The target is a DUF1795 domain-containing protein from Paracoccus.

Target sequence: MSTCRTESFTLTLPDEWADRSMITWVAPPSANYQVLPNLLCSRGELQQGETLDGFVNRQLRGLMAQVRNFDLMSRQNVEFGGRPAVELVFAMTPQSVVLKQRQLFFQADPDGAMVDTVVATAARENFDELASVFESIFQSVSWN

Starting binder sequence: MKPVIIAVVWIEINGKLKLVTIFKQGKEGFAIVKNLETDDEPVEIPAELIERDSGRIDVFLLEQ

Structure prediction before any mutation:
Amino acid sequence: MSTCRTESFTLTLPDEWADRSMITWVAPPSANYQVLPNLLCSRGELQQGETLDGFVNRQLRGLMAQVRNFDLMSRQNVEFGGRPAVELVFAMTPQSVVLKQRQLFFQADPDGAMVDTVVATAARENFDELASVFESIFQSVSWN
Amino acid sequence: MKPVIIAVVWIEINGKLKLVTIFKQGKEGFAIVKNLETDDEPVEIPAELIERDSGRIDVFLLEQ
Repeated sequence: MSTCRTESFTLTLPDEWADRSMITWVAPPSANYQVLPNLLCSRGELQQGETLDGFVNRQLRGLMAQVRNFDLMSRQNVEFGGRPAVELVFAMTPQSVVLKQRQLFFQADPDGAMVDTVVATAARENFDELASVFESIFQSVSWN
Repeated sequence: MKPVIIAVVWIEINGKLKLVTIFKQGKEGFAIVKNLETDDEPVEIPAELIERDSGRIDVFLLEQ
């Protein structure tokens, strides 16, 4: 069984059911934005014997092969709230809009198979002016 | 009105890695899904958007 948590309640689901929900936090709307600056949280799962670096490599291979104008700007091993993480910074053009992402991959439970991700996204032309906002959000992380 | 991108993520759907671009158009949502393991063209699917306080949007992809 897997746990699905909302703000008000928690459900237990059969293990074979997939939680396909995602949470995004978006900046206030503006007529100027084709991409609302946003922060998305999602989860993936390591394959048997796969390391976090291996997970990230697997994701990157698909993106590099299939996504138009994918431009990997950096990949670093970093700390996120004192935990090991992989950071990617990249640009791509998924639907005729050039966007930039800063993504952190980490394991909230280092013994588990789940990979947690947090992704900051904005149009490429707006990203640098929002970088300090995204950095402040990332620096605010705390663990329960 | 023109749709706006509110998230871009890659996730595994039915064992296949997909790039998902999520749009909001008024109260309606949809996603463009590209299979990252094949050369297939992207497909559009509906998305349920539930707007919460503080700019949070819960997104549920339908029919994938």

All structures and binding effects described here, however plausible, were computed rather than measured.

## Variant 1

Ile57→Asn + Val59→Trp altered binder strand 5. Ile57 formed backbone hydrogen bonding with target Thr24 and touched target Val26, while Val59 paired with and leaned on target Met22. The substitutions severely compromised predicted affinity, and the starting design remained the running best. No reliable complex emerged, so the cause was uncertain; either added polarity or added bulk could have disturbed the strand pairing.

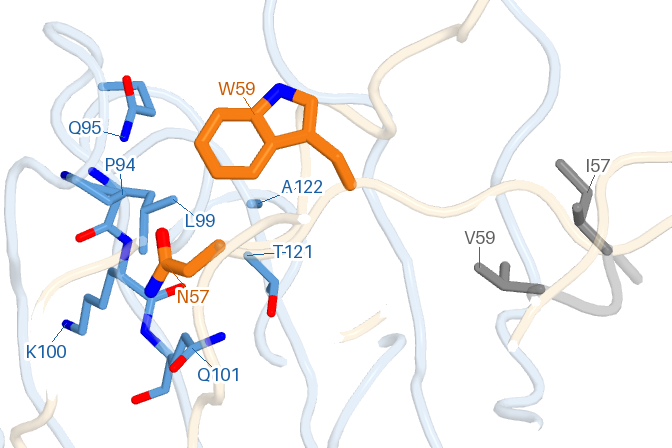
Ile57→Asn + Val59→Trp laid onto the earlier pose near target Leu99, Gln101 and Thr121, with old side chains gray, new ones orange and target residues blue. Only one of the repeated predictions is pictured each time, with dashes for its possible hydrogen bonds; the discussion ignores those that don't recur across predictions.

## Variant 2

In Ile22→Tyr + Arg56→Asp, the original isoleucine touched target Met22, and the arginine lay against target Ile23 and Trp25, forming a salt bridge with target Glu7. The altered binder was predicted to grip far more loosely than the running best. It could not be placed with confidence, leaving crowding by tyrosine and the charge reversal as possible causes.

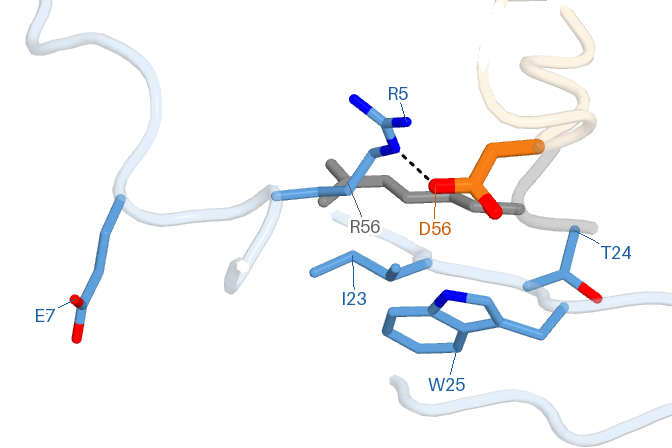
Arg56→Asp beside target Glu7, Ile23 and Trp25.

## Variant 3

Ala7→Gly + Leu19→Glu replaced an alanine resting on target Leu40 and a leucine against target Val67 and Met92. The modelled interaction was strengthened, and both substitutions were carried forward in the new running best. The new residues only grazed the target, but neighboring contacts shifted: binder Val8 moved from target Leu99 to Pro94, and binder Trp10 left target Gln59 and Phe105 for Val67. Strand 1 may have settled more favorably, though neither substitution could be credited alone.

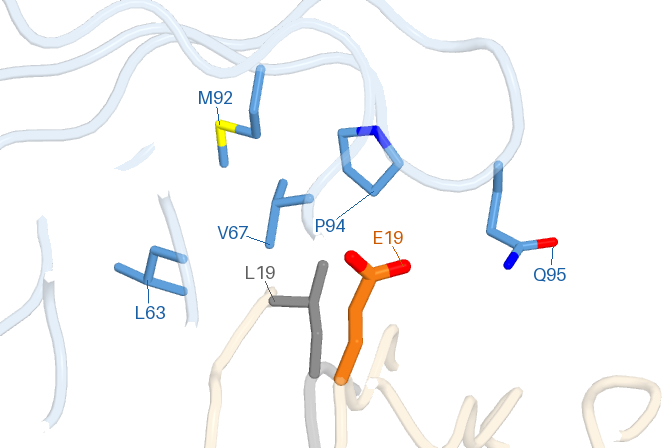
Leu19→Glu near target Val67, Met92, Pro94 and Gln95.

## Variant 4

Leu61→Glu changed a strand 5 residue that lay against target Met22. The prediction placed it below the running best. Glutamate gave up that contact and merely brushed target Arg20, suggesting that a nearby opposite charge could not repay the loss of nonpolar packing.

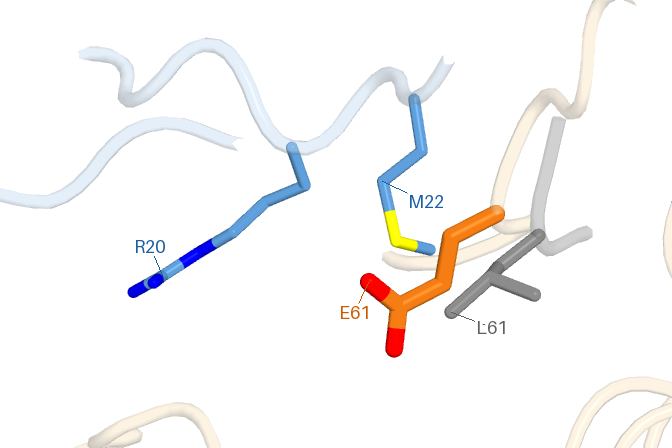
Leu61→Glu beside target Arg20 and Met22.

## Variant 5

Glu19→Pro + Asp58→Tyr replaced lightly engaged residues, the first near target Val67, Pro94 and Gln95, the second near target Met22 and Ile23. Judged against the running best, the predicted hold was far looser. No dependable binding geometry resulted. Proline, which lacks a backbone amide hydrogen, may have disrupted strand 2, although its effect was not isolated.

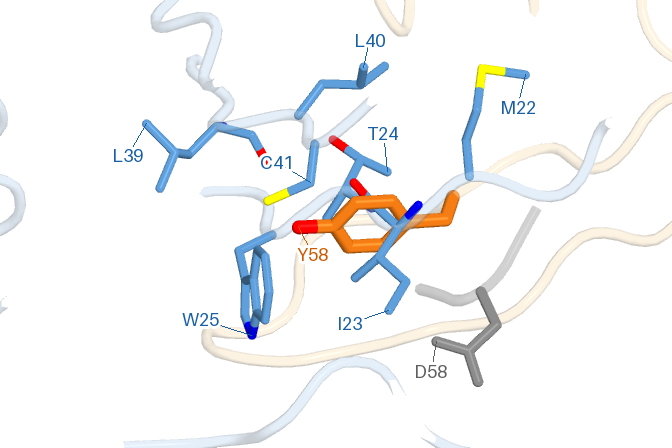
Asp58→Tyr laid onto the earlier pose near target Met22, Ile23 and Trp25.

## Variant 6

Gln64→Lys changed the binder's last residue, which had no lasting contact with the target. The substitution left predicted affinity about the same and was not retained. Lysine likewise stayed free, and a salt bridge between binder Arg56 and target Glu7 reappeared without evident benefit.

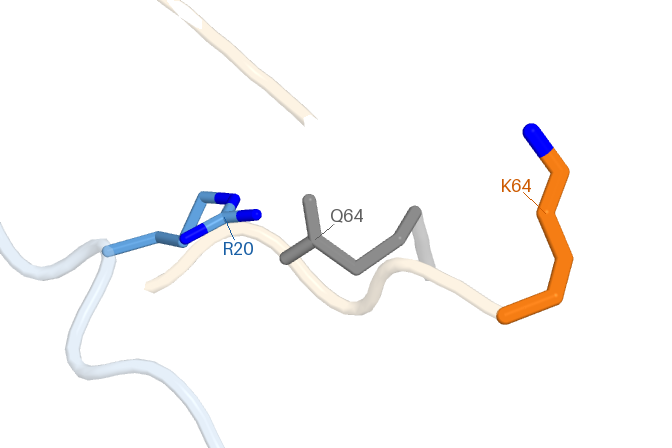
Gln64→Lys shown with target Arg20.

## Variant 7

Ile57→Thr altered the strand 5 residue that paired with target Thr24 and covered target Val26. With this change, the binder was expected to grip more loosely than the running best. Threonine kept the backbone pairing but leaned on Thr24 instead of Val26, and binder Gly55 lost its backbone hydrogen bond to Val26. The smaller, more polar side chain probably secured this stretch less well.

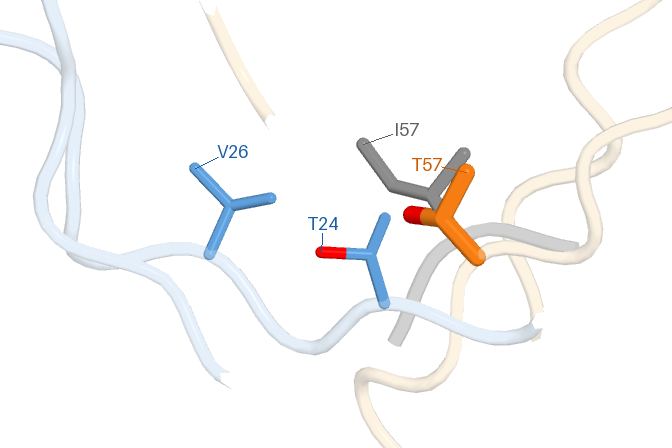
Ile57→Thr beside target Thr24 and Val26.

## Variant 8

Arg56→Asp, now alone, replaced an arginine lying across target Ile23 and Trp25. The computed interaction was weakened. Aspartate reached only Trp25, and the backbone bond between binder Gly55 and target Val26 disappeared. Arginine's length probably suited this surface better, and aspartate may also have been repelled by target Glu7.

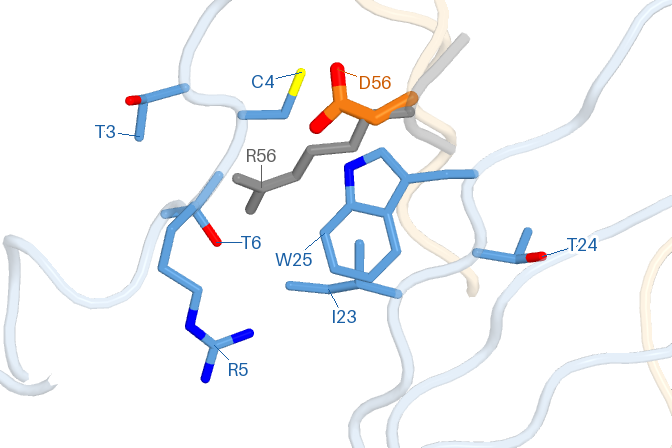
Arg56→Asp near target Arg5, Ile23 and Trp25.

## Variant 9

Glu19→Met + Ile22→Val changed strand 2, where the glutamate skimmed target Val67, Pro94 and Gln95 and the isoleucine met target Met22. The pair ranked below the running best in predicted binding. Methionine nestled against target Val67, Met92 and Pro94, whereas valine scarcely reached Met22, and binder Trp10 shifted away from Val67 and Met92. Either the shortening at position 22 or this rearrangement could have outweighed the new packing.

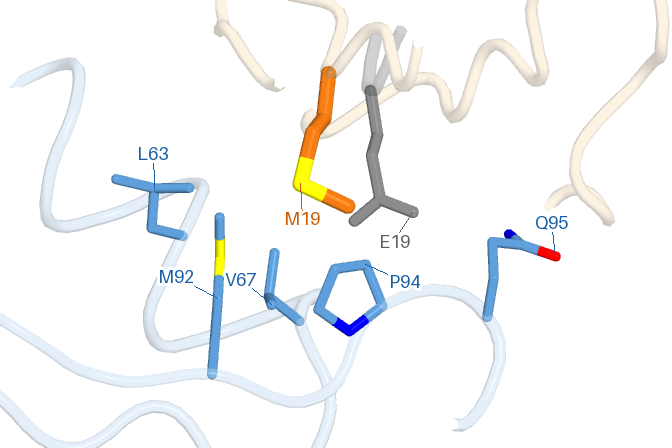
Glu19→Met among target Val67, Met92 and Pro94.

## Variant 10

Glu19→Gly + Arg52→Asp removed the same lightly touching glutamate and reversed a strand 4 charge that had no stable target partner. Compared with the running best, the modelled hold was looser. Neither new residue engaged the target. Glycine may have made strand 2 too flexible, but the contacts offered no clear explanation.

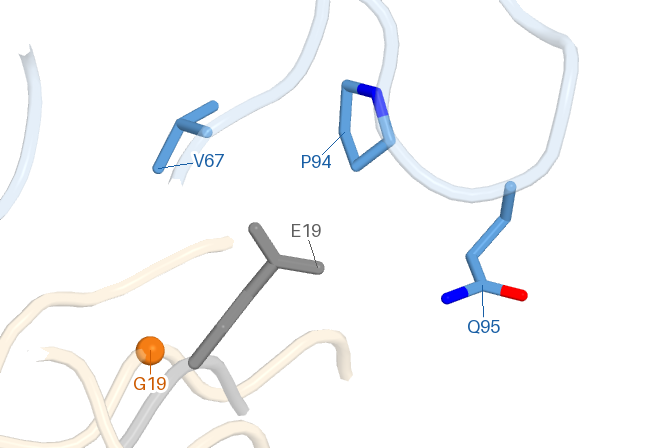
Glu19→Gly near target Val67, Pro94 and Gln95.

## Variant 11

Ile13→Leu + Glu19→Val replaced a strand 1 residue just reaching target Arg20 and the glutamate near target Pro94 and Gln95. Together they compromised predicted affinity. Leucine made fuller contact with Arg20, valine grazed target Leu63, Val67 and Met92, and binder Val8 lost target Pro94. The recurring losses without Glu19 hinted that it was useful, though a second substitution was always present.

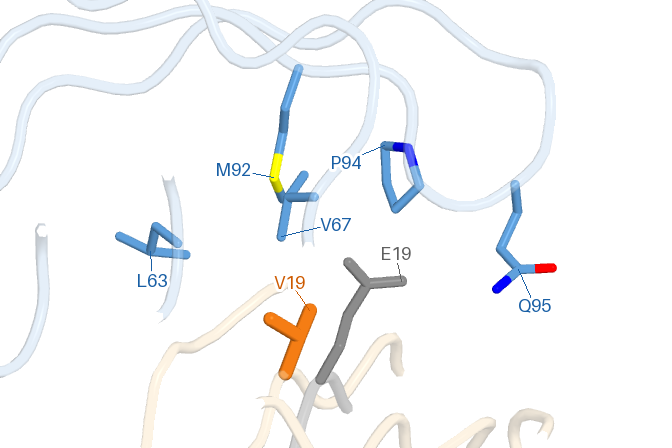
Glu19→Val near target Leu63, Val67 and Met92.

## Variant 12

Leu61→Ile exchanged the leucine on target Met22 for its isomer. The binder was predicted to grip about as tightly as the running best, which stayed unchanged. Isoleucine preserved the contact that glutamate had lost, implying that nonpolar character mattered more here than exact branching.

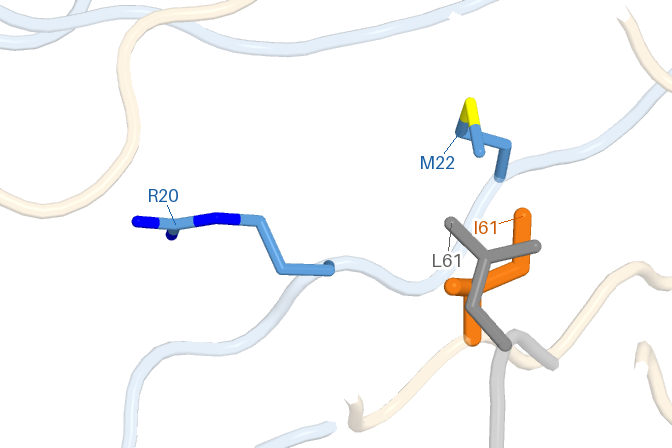
Leu61→Ile beside target Arg20 and Met22.

## Variant 13

Phe23→Val removed a strand 2 aromatic ring that rested on target Gln95. In this variant, the predicted interaction was weakened. Valine made no persistent contact, and binder Ile5 parted from target Val97. The ring's reach probably helped hold the target loop bearing Gln95 and Val97.

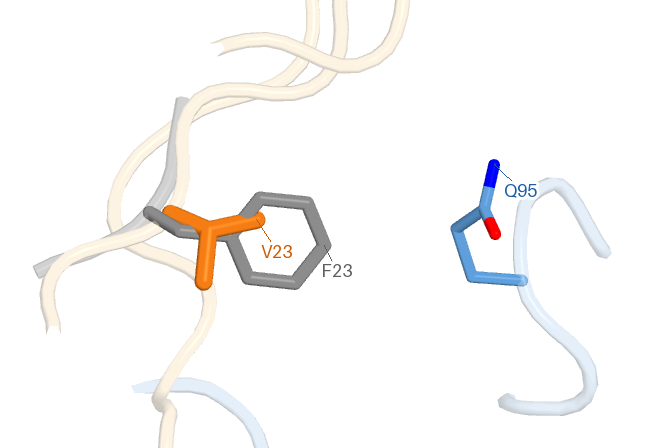
Phe23→Val beside target Gln95.

## Variant 14

Trp10→Val shrank a strand 1 side chain that contacted target Leu63, Val67, Phe90, Met92 and Gln101. The prediction placed it above the running best, and Val10 was carried forward with Gly7 and Glu19. Valine sat against target Gln59 and Leu63, while binder Leu17 gained contact with target Arg58, binder Glu19 closed onto target Val67, and binder Lys34 hydrogen-bonded to target Gln66. Removing the bulky indole apparently let neighboring residues fit the target helix better.

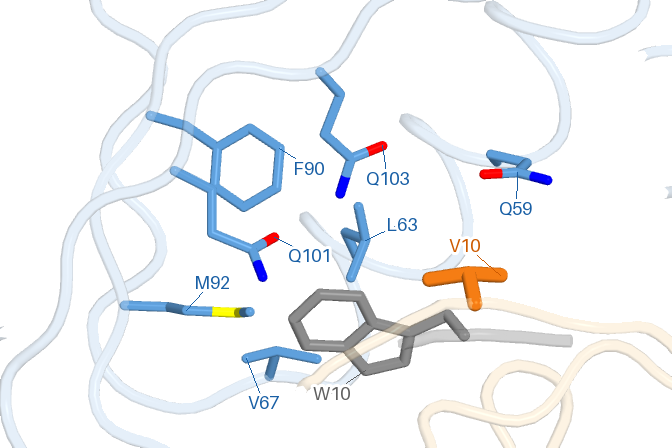
Trp10→Val among target Gln59, Leu63, Val67 and Phe90.

## Variant 15

In Ile6→Asn + Thr21→Asn, the original isoleucine touched target Thr24 and Val26 and hydrogen-bonded through its backbone to target Thr24 and Asn38; the threonine met target Gln95. Against the running best, the computed hold was far looser. The complex could not be modelled reliably. Placing a polar amide against nonpolar Val26 was a plausible cost, but the change at position 21 could also have contributed.

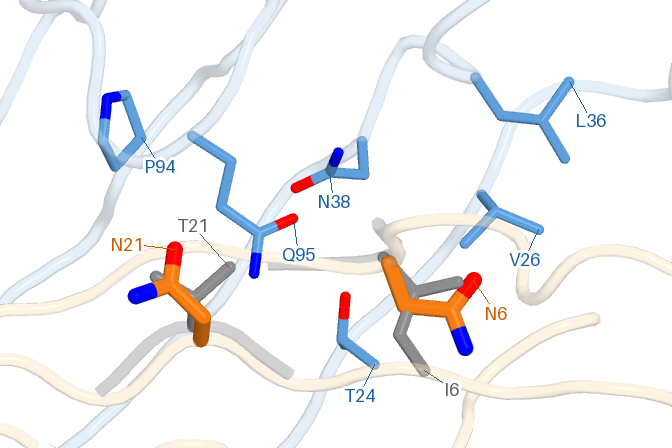
Ile6→Asn + Thr21→Asn near target Thr24, Val26, Asn38 and Gln95.

## Variant 16

Ile6→Leu + Arg56→Trp changed the isoleucine on target Thr24 and Val26 and the arginine on target Ile23 and Trp25. The pair sharply reduced predicted affinity. Leucine kept the backbone bonds but lost packing against Thr24, tryptophan kept arginine's partners, and binder Val4 separated from target Gln34 and Val35. Strand 1 may have preferred isoleucine's β-branched shape, although these modest shifts did not explain so large a loss.

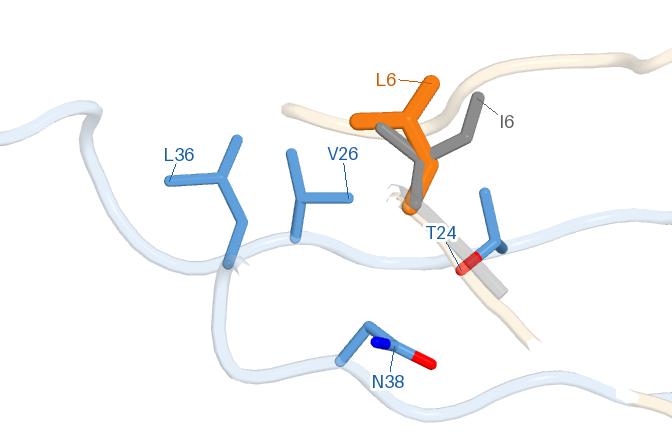
Ile6→Leu among target Thr24, Val26, Leu36 and Asn38.

## Variant 17

Arg52→Thr + Ile57→Trp replaced an arginine that now brushed target Thr6 and the isoleucine covering target Val26. With both in place, the binder was expected to grip about as tightly as the running best, and neither was kept. Threonine stood clear of the target, while tryptophan retained Val26 and the backbone pairing with target Thr24. Position 57 evidently had room for a larger nonpolar group.

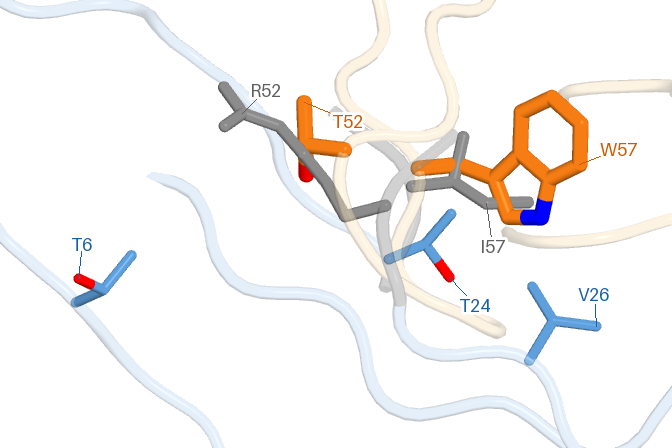
Arg52→Thr + Ile57→Trp near target Thr6, Thr24 and Val26.

## Variant 18

Val4→Thr + Asp58→Tyr altered a valine against target Gln34, Val35 and Leu36 and an aspartate skimming target Met22 and Ile23. The modelled interaction was preserved, and the running best stood. Threonine, similar in shape to valine, kept Val35 and Leu36; tyrosine lay on Ile23 and hydrogen-bonded to the backbone of target Thr6. This tolerance of Tyr58 pointed to proline as the likelier problem in variant 5.

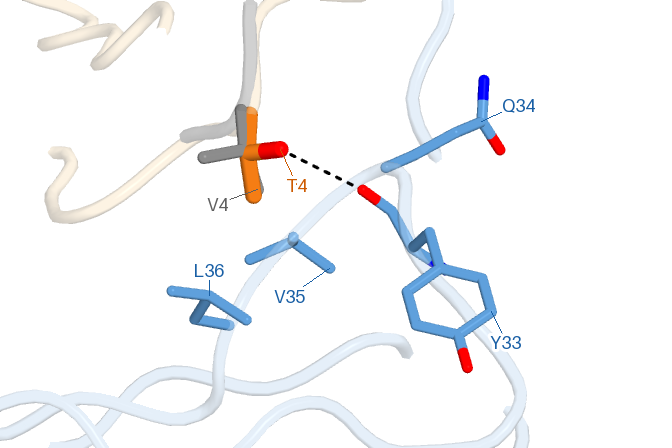
Val4→Thr beside target Tyr33, Gln34, Val35 and Leu36.

## The resulting design

The best design overall carried Ala7→Gly + Trp10→Val + Leu19→Glu. It ranked far above the start in predicted binding, and its interface was modelled with confidence.

Final binder sequence: MKPVIIGVVVIEINGKLKEVTIFKQGKEGFAIVKNLETDDEPVEIPAELIERDSGRIDVFLLEQ

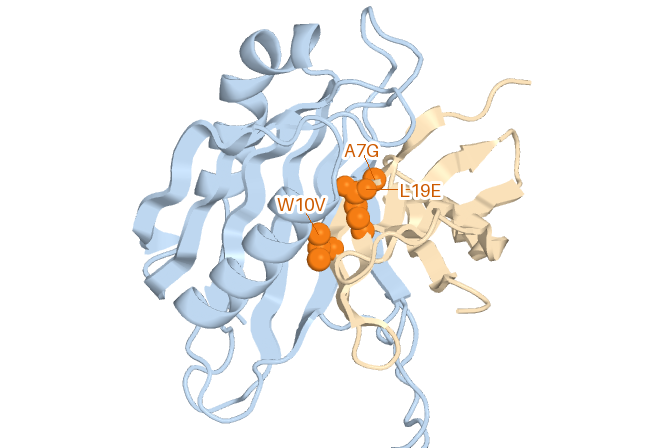
The whole final complex, with the target pale blue, the binder pale orange and side chains that differ from the start as orange spheres.

The predictions favored a binder anchored by backbone pairing, with Ile5 bonded to target Gln34 and Leu36, and Gly55, Ile57 and Val59 to target Val26, Thr24 and Met22, respectively. Around these bonds they favored nonpolar cover: isoleucine or tryptophan at binder position 57, leucine or isoleucine at 61, and phenylalanine at 23, together with a long arginine at 56. Against the target helix, a compact valine at binder position 10 was preferred to tryptophan, despite touching less. Binder Ile6, Gly7, Glu19 and Ile22 were also favored, though only on the evidence of paired substitutions.

The changes to avoid were small polar or acidic residues at binder positions 56, 57 and 61, a shortened side chain at 23, and probably proline within strand 2. Positions 4, 58 and 64 appeared more permissive, accepting the alternatives tried without any predicted gain.